# A nanobody against a bacterial Ryr domain

The surface covered by this nanobody was largely helical, with aliphatic side chains set among polar and charged ones. It belonged to a bacterial ryanodine receptor Ryr domain-containing protein, possibly represented here by a single domain.

Target sequence: MGKSTGAGPSLAGIREKLAQAIHKKYRVNQAGKKSPDDPAMQSWEQLREDLQESNRQQAEQIPEKLQAVGYGIRPAAGGEPSKMGLTPEELELLARMEHDRWLAEKTRAGWRYGVPRDDAKKLHPCLVPWEQLPEEEKEKDRQAVRQIPGLLAAAHLKIYKLG

Starting nanobody: QVQLVESGGGSVQPGESLRLSCQASGRISFLGIMAWYRQAPGKQRELVARITYVGKAKYGDSAWGRFTISRDNTRNTVYLQMTSLNVEDTAVYYCNGRSAYGFEDLEPKEYWGRGTQVTVSS

This is the structural model for those sequences.
């Protein structure tokens, strides 16, 4: 039997914890900018299922992003965020991965390119390849990558450098 | 499940070159580290070269200066360019891939190809 004894938490459980942490960080970041009645500002338990799933899809790729730049994840006893030393090239790679993930998610959900954004018609101006994405939007993806250590810490996880 | 399939092996004369390829397929679309190992008759398997997803390479002593590892992440393929081959390079060359995670857990996983024969005849 090749199964490891004492295996750590499942990827499904990690995904759920990270999805909730992503949502909590979003609410903090949008406080004072969005109405408390906005559907995206609700508590996790009251959040619409499609919005919960969007957070789960973002969380699902975090382990893959970390592996791509030489990091793994393991349980942590303490809550201090790990240090993640990314070169500018590595940061850009992970930011592109995030945009591509989001693009695929929206496309599968029936969204198409359109100006202006129209949620009822599922039109979004950022549904373009990374190379065509405005710099200010690319910076949002870079910031999402920079938040990963804090999200992991909130989920009682830490990164470690792969040998 | 992940499958690693090597190609490009064969027989060459000393001083010639070969390029080995390894295609990764299956549920996991990429591996954080890919590597080439080799095993000559009567010897232990040894690392030839390894490369991270972002292209950072490390080489075993036997490969230094003569072999180059590279990877094409869009094709999920790793290559070993071998130059200045000599009889001592005769071995079965194995593709290796490592993931920090399995499909459903945080357990590291390691995958091996079946190997490709490289023969350098004097």
């Amino acid at each position: 039997m090749g199964k490891s004894t004492g295996a750590g938490p499942s990827l499904a459980g990690i995904r759920e914890k990270l999805a909730q942490a992503i949502h909590k960080k979003y609410r903090v970041n949008q406080a004072g900018k969005k109405s408390p009645d906005d559907p995206a500002m609700q508590s996790w338990e009251q959040l619409r299922e499609d919005l919960q799933e969007s957070n789960r899809q973002q969380a699902e790729q975090i382990p893959e992003k970390l592996q791509a730049v030489g990091y793994g994840i393991r349980p942590a006893a303490g809550g201090e965020p790990s240090k993640m030393g990314l070169t500018p090239e590595e940061l850009e790679l992970l930011a592109r991965m995030e945009h591509d993930r989001w693009l695929a998610e929206k496309t599968r959900a029936g969204w198409r390119y359109g100006v202006p954004r129209d949620d009822a018609k599922k039109l979004h101006p950022c549904l373009v390849p990374w190379e065509q994405l405005p710099e200010e939007e690319k910076e949002k993806d870079r910031q999402a990558v920079r938040q990963i250590p804090g999200l992991l810490a909130a989920a009682h996880l830490k990164i470690y450098k792969l040998g | 499940q992940v499958q690693l399939v090597e190609s490009g092996g064969g027989s060459v004369q000393p001083g010639e070159s070969l390029r080995l390829s390894c295609q990764a397929s299956g549920r996991i679309s990429f591996l954080g580290i890919m590597a080439w190992y080799r095993q000559a008759p009567g010897k232990q398997r040894e690392l030839v070269a390894r490369i991270t997803y972002v292209g950072k390479a490390k080489y075993g002593d036997s490969a230094w200066g003569r072999f180059t590892i590279s990877r094409d992440n869009t094709r999920n393929t790793v290559y070993l360019q071998m130059t200045s081959l000599n009889v001592e390079d005769t071995a079965v060359y194995y593709c290796n891939g490592r993931s920090a995670y399995g499909f459903e857990d945080l357990e590291p996983k390691e995958y091996w190809g079946r190997g490709t024969q490289v023969t350098v005849s004097s």

Numbering is sequential along each chain and follows no antibody scheme. At the outset, the binder's CDR1 loop lay against target Glu64, Gln67 and Ala68. CDR2 met target Ala68, Val69, Glu90 and Leu93, while CDR3 reached from target Gln67 and Pro63 to Leu11 and Ile14.

All structures and outcomes were computed, with each verdict resting on a predicted interface and none on an experiment. Each design was built on the best so far, the current lead, and compared with it. Replacements always refer to the binder.

## 1. p.Gly102Ala

Gly102 in CDR3 only grazed target Leu11. Adding a methyl group was predicted to be deleterious. The complex could no longer be modelled with confidence, suggesting that the loop needed glycine's small size or backbone freedom.

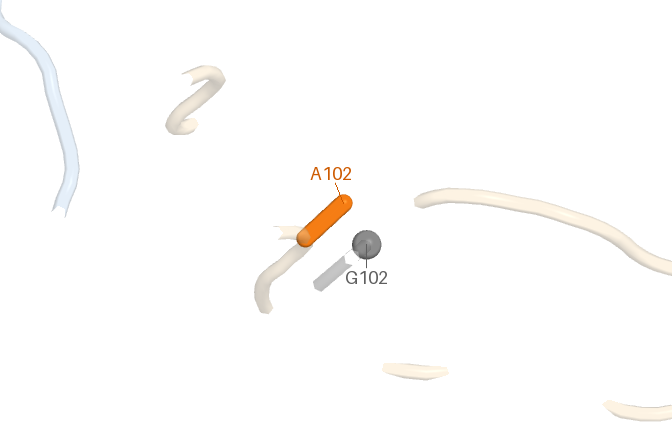
The p.Gly102Ala site, with no target residue near enough to draw; close-ups show the old side chain gray, the new one orange and target residues blue. Here and below, any dashes link polar atoms that lie close in one sampled model; the description keeps to bonds found in a majority of the models.

## 2. p.Val54Ala

Val54 in CDR2 rested against target Val69 and Leu93. With alanine the design ranked far better and became the current lead. The nanobody shifted, and Ala54 kept the Val69 contact while forming a main-chain hydrogen bond with the backbone of target Ala68. Binder Phe30 and Ala100 gained packing, although binder Tyr101 lost its bond to target Pro63. Trimming the branched side chain probably let the two backbones approach.

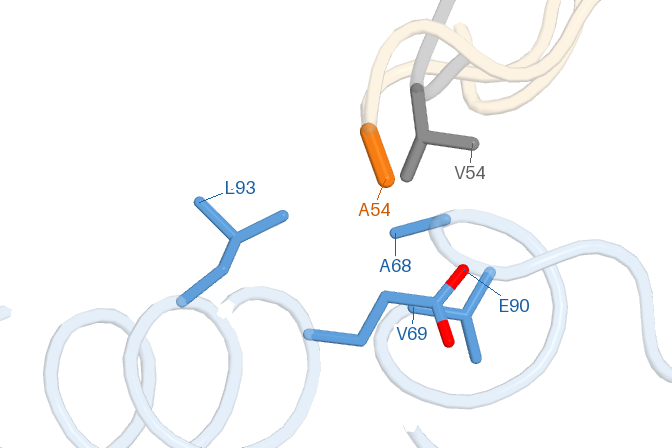
Replacement p.Val54Ala beside target Ala68, Val69, Glu90 and Leu93.

## 3. p.Gly32Ser + p.Ala54Met + p.Gly102Leu

The backbones of Gly32 in CDR1 and Ala54 bonded to target Gln67 and Ala68, respectively, while Gly102 brushed target Pro63. The calculation strongly disfavored enlarging all three. No reliable pose emerged; crowding was plausible, but this design alone could not locate it.

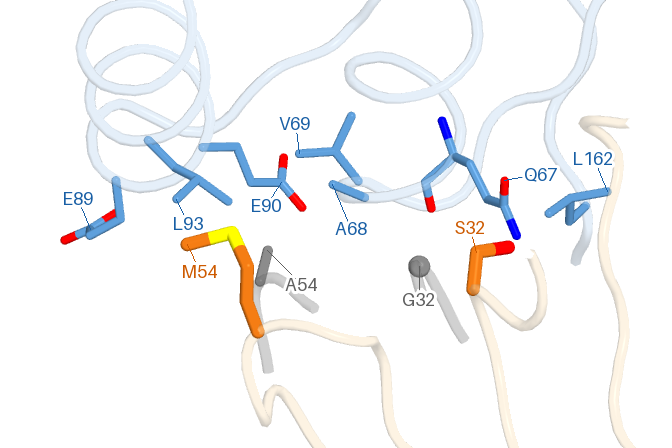
Replacements p.Ala54Met and p.Gly32Ser, with target residues including Gln67, Ala68, Val69 and Leu93.

## 4. p.Lys56Arg

Lys56 in CDR2 formed a salt bridge with target Glu90. Arginine was predicted to be neutral and was not carried forward. It preserved the bridge and added hydrogen bonds to the backbone of target Val69 and Gly85, while binder Ala100 lost its packing on target Pro63. Either cation apparently served.

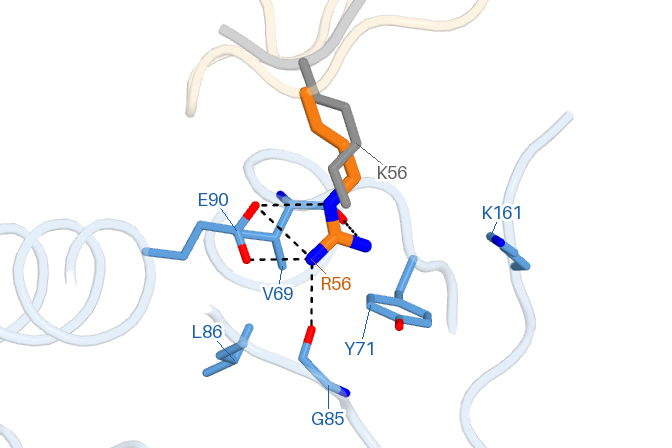
Replacement p.Lys56Arg near target Val69, Gly85 and Glu90.

## 5. p.Phe30Tyr

The ring of Phe30 in CDR1 lay against target Glu64, Ala68 and Met97. Giving it a hydroxyl was predicted to be highly damaging. Tyrosine retained only the Glu64 contact, and binder Gly32 lost its bond to target Gln67. The site probably could not accommodate a longer ring with a polar tip.

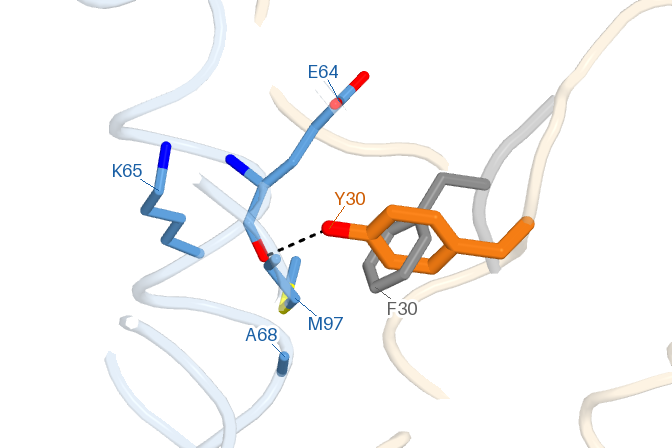
Replacement p.Phe30Tyr with target Glu64, Lys65, Ala68 and Met97.

## 6. p.Gly102Leu

In the current lead, Gly102 made only glancing contact with target Pro63. Leucine ranked far worse, leaving the nanobody's placement uncertain. Together with the alanine result, this suggested that glycine mattered for the shape or close fit of CDR3.

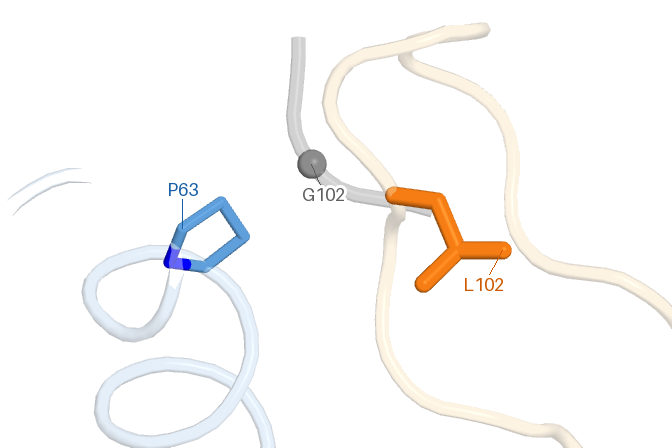
Replacement p.Gly102Leu next to target Pro63.

## 7. p.Arg98Tyr

Arg98 in CDR3 lightly touched target Gln67 and Gly163. Tyrosine was predicted to weaken binding. It packed against target Leu162, but the pose shifted, and the losses included binder Phe30's contact with target Met97 and binder Gly32's bond to target Gln67. Fitting the ring may have favored CDR3 packing at the expense of CDR1.

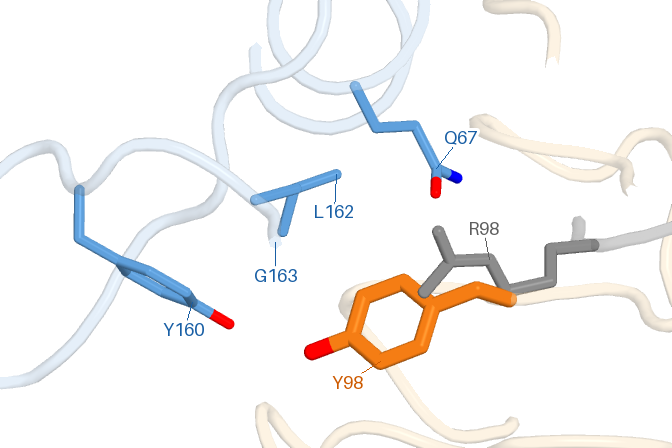
Replacement p.Arg98Tyr among target Gln67, Tyr160, Leu162 and Gly163.

## 8. p.Arg50Thr

Arg50 in CDR2 donated a hydrogen bond to the backbone of Gly163, the last residue of the target chain. Threonine was heavily disfavored by the calculation. It made no consistent contact, the nanobody moved, and CDR1 lost packing and a hydrogen bond. Arginine's reach, and perhaps its charge, seemed to steady the pose.

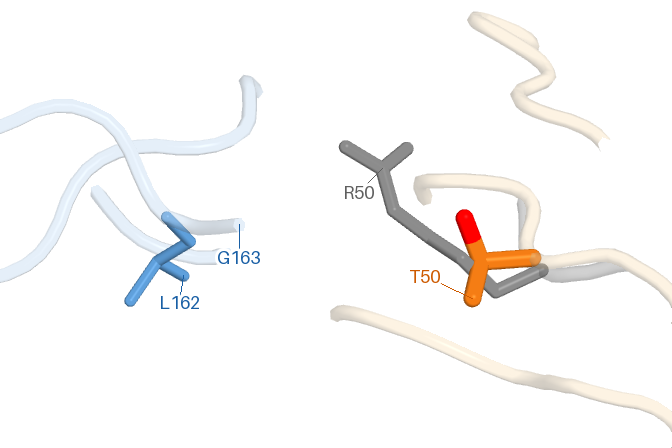
Replacement p.Arg50Thr with target Leu162 and Gly163.

## 9. p.Arg98Ile

Arg98, at the fringe of target Gln67 and Gly163, was exchanged for an aliphatic residue. The replacement was predicted to be tolerated, ranking about level with the current lead, which stayed. Isoleucine just reached target Gln67. The charge thus appeared dispensable, and tyrosine's penalty more likely arose from its ring.

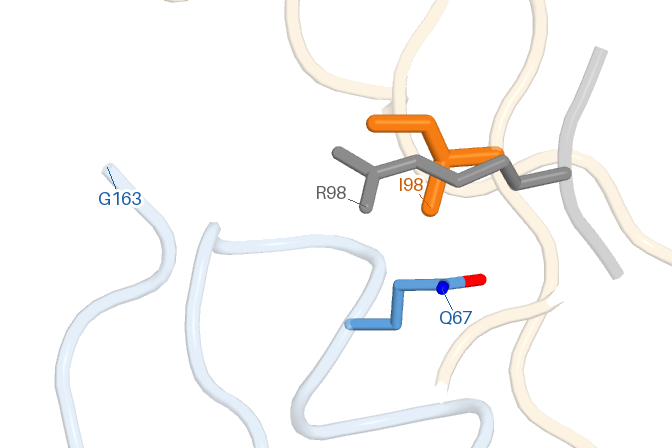
Replacement p.Arg98Ile near target Gln67 and Gly163.

## 10. p.Gly32Ser

Gly32 used its main chain to hydrogen-bond with target Gln67. Serine alone ranked far worse. No dependable complex was obtained, possibly because even a small side chain disturbed this close approach of CDR1.

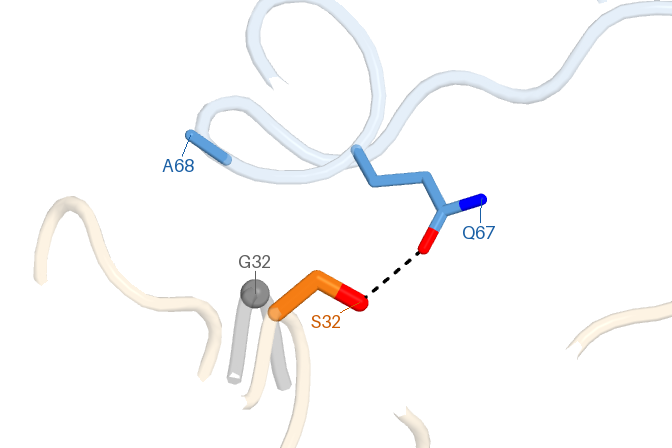
Replacement p.Gly32Ser beside target Gln67 and Ala68.

## 11. p.Gly32Thr

The same glycine, bonded to target Gln67, was replaced by a branched residue. This was predicted to weaken binding greatly. Threonine hydrogen-bonded to target Gln67 and packed against it and Ala68, but binder Phe30 lost target Ala68, and binder Arg50 lost its bond to target Gly163. A side chain here apparently displaced more valuable interactions than it supplied.

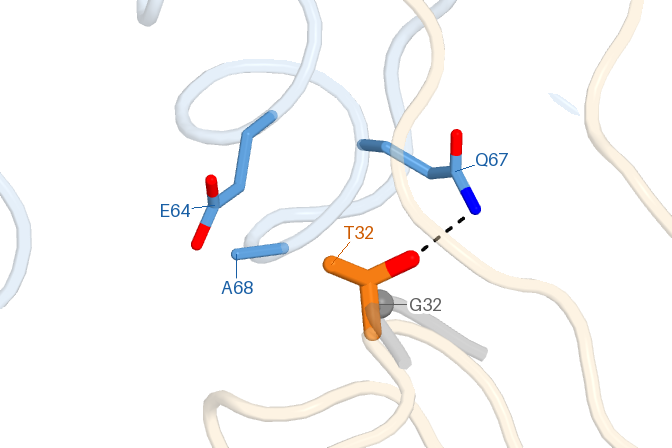
Replacement p.Gly32Thr with target Glu64, Gln67 and Ala68.

## 12. p.Glu104Asp

Glu104 in CDR3 scarcely touched target Leu11. The shorter acid was predicted to be beneficial and entered the current lead. Asp104 had no persistent partner on the target, and in the shifted pose binder Phe103 lost its packing against target Ile14, Leu18 and Pro63. The contacts did not explain the gain.

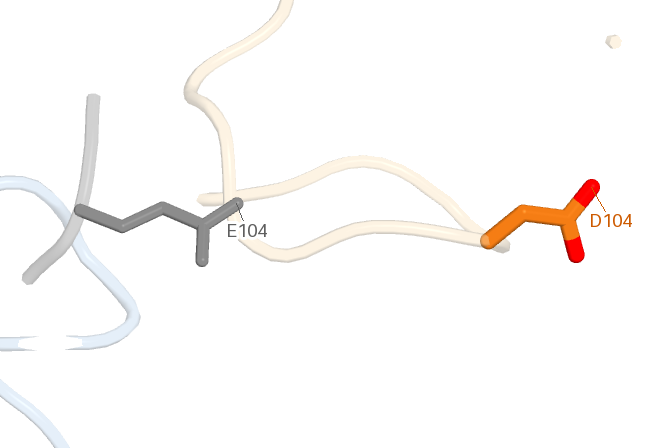
Replacement p.Glu104Asp in superposed models, with no target residue near enough to draw.

## 13. p.Ile33Val + p.Tyr53Arg + p.Ser99Thr

Ile33 in CDR1 leaned on target Gln67, which Ser99 in CDR3 also grazed. Tyr53 in CDR2 covered target Ala68 and Leu93 and shared a backbone hydrogen bond with Ala68. The combination was predicted to be severely deleterious and gave no trustworthy pose. A charge beside the nonpolar patch may have been responsible, but no replacement was tested alone.

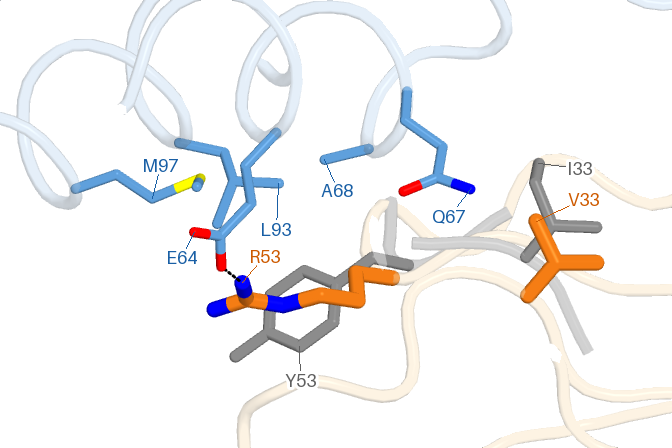
Replacements p.Tyr53Arg and p.Ile33Val with target Glu64, Gln67, Ala68, Leu93 and Met97.

## 14. p.Ala100Val

Ala100 in CDR3 sat against target Pro63 and Glu64, its backbone bonded to Gln67. Valine was favored by the calculation and carried forward. In an adjusted pose it packed against all three. Binder Arg98 bonded to the backbone of target Gly163, and binder Phe103 regained target Ile14 and Leu18. The added nonpolar bulk probably seated the loop better.

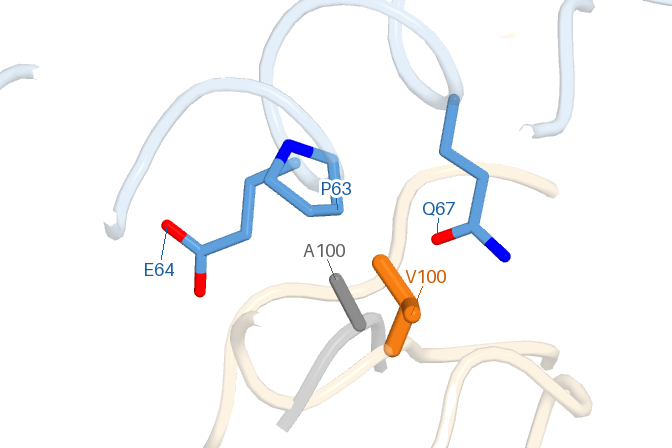
Replacement p.Ala100Val beside target Pro63, Glu64 and Gln67.

## 15. p.Lys58Glu + p.Arg98Ile + p.Phe103Leu

Lys58 in CDR2 skimmed target Leu162, and Arg98 bonded to the backbone of target Gly163. Phe103 in CDR3 occupied a mostly hydrophobic patch that included target Ile14, Leu18, Pro63 and Leu157. Together the replacements were predicted to be advantageous, and all joined the current lead.

Glu58 formed a salt bridge with target Lys161, Ile98 made only marginal contact, and Leu103 settled against target Arg15, Leu18, Ala59, Glu60 and Pro63. Binder Val100 transferred its packing to target Leu162. The new charge pair and the repacking may both have helped, but their contributions could not be separated.

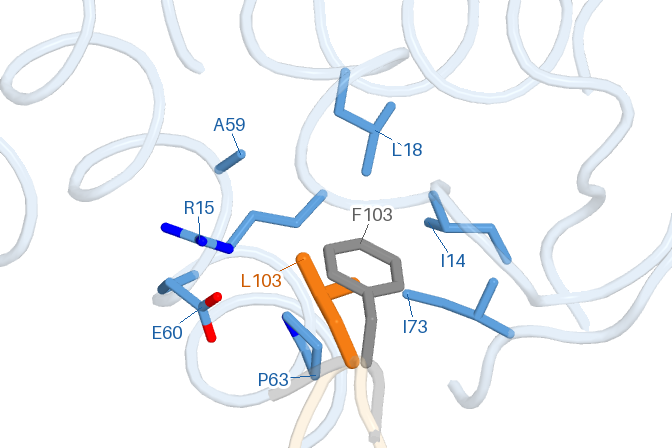
Replacement p.Phe103Leu with target residues including Arg15, Leu18, Ala59, Glu60 and Pro63.

## 16. p.Val100Ser

Val100 now touched target Leu162 and made a backbone hydrogen bond to target Gln67. The serine design ranked worse. The bond survived, but neither Ser100 nor binder Pro108 packed against Leu162, and binder Lys56 lay near the like-charged target Lys161. Valine's advantage over both alanine and serine pointed to a need for nonpolar bulk.

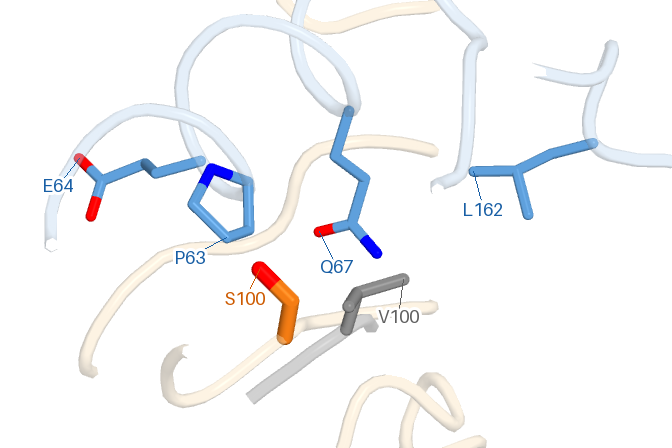
Replacement p.Val100Ser among target Pro63, Glu64, Gln67 and Leu162.

## 17. p.Ala54Glu

Ala54 was hydrogen-bonded, backbone to backbone, with target Ala68. Glutamate was predicted to be very damaging, and the nanobody could not be placed reliably. As with valine, size probably hindered the close approach, and repulsion from target Glu90 may have added to the cost.

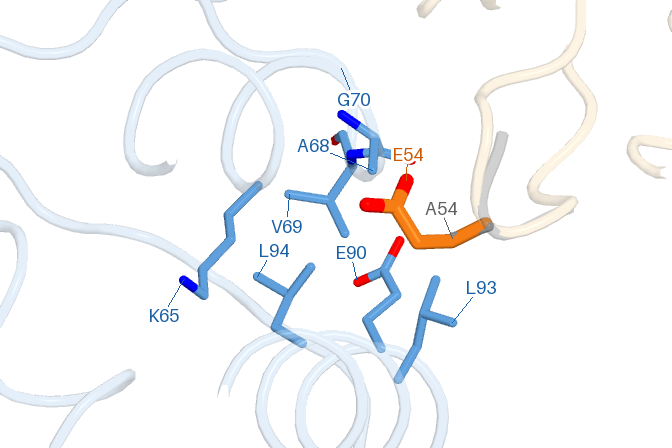
Replacement p.Ala54Glu in superposed models, near target Ala68, Val69, Glu90 and Leu93.

## What this target wants from a binder

Design 15 was the overall best, ranking far above the start with a confidently predicted interface. It carried p.Val54Ala + p.Lys58Glu + p.Arg98Ile + p.Ala100Val + p.Phe103Leu + p.Glu104Asp.

Final nanobody: QVQLVESGGGSVQPGESLRLSCQASGRISFLGIMAWYRQAPGKQRELVARITYAGKAEYGDSAWGRFTISRDNTRNTVYLQMTSLNVEDTAVYYCNGISVYGLDDLEPKEYWGRGTQVTVSS

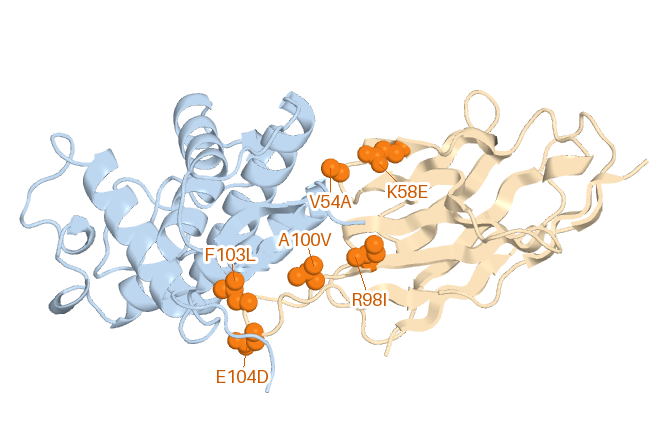
The whole final complex, with the target pale blue, the binder pale orange and side chains that differ from the start as orange spheres.

The predictions favored a binder whose backbone lay close to the target helix, with Gly32 and Val100 bonding to target Gln67, and Tyr53 and Ala54 to target Ala68. Nonpolar packing surrounded these bonds. Binder Phe30 and Tyr53 covered target Ala68, binder Ile33, Val100 and Pro108 met target Leu162, and binder Leu103 and Leu106 lay around target Pro63.

On the binder, the calculation preferred glycine at 32 and 102, alanine at 54, phenylalanine at 30, valine at 100 and arginine at 50, along with aspartate at 104 for reasons unexplained. Position 56 accepted lysine or arginine, and 98 arginine or isoleucine. Glu58, facing target Lys161, and Leu103 were supported only as part of a combination.

The predictions argued against side chains at either glycine, a larger or acidic residue at 54, tyrosine at 30 or 98, and a short polar residue at 50 or 100. They also gave little reason to pursue a new local contact if it loosened CDR1's hold on the target helix.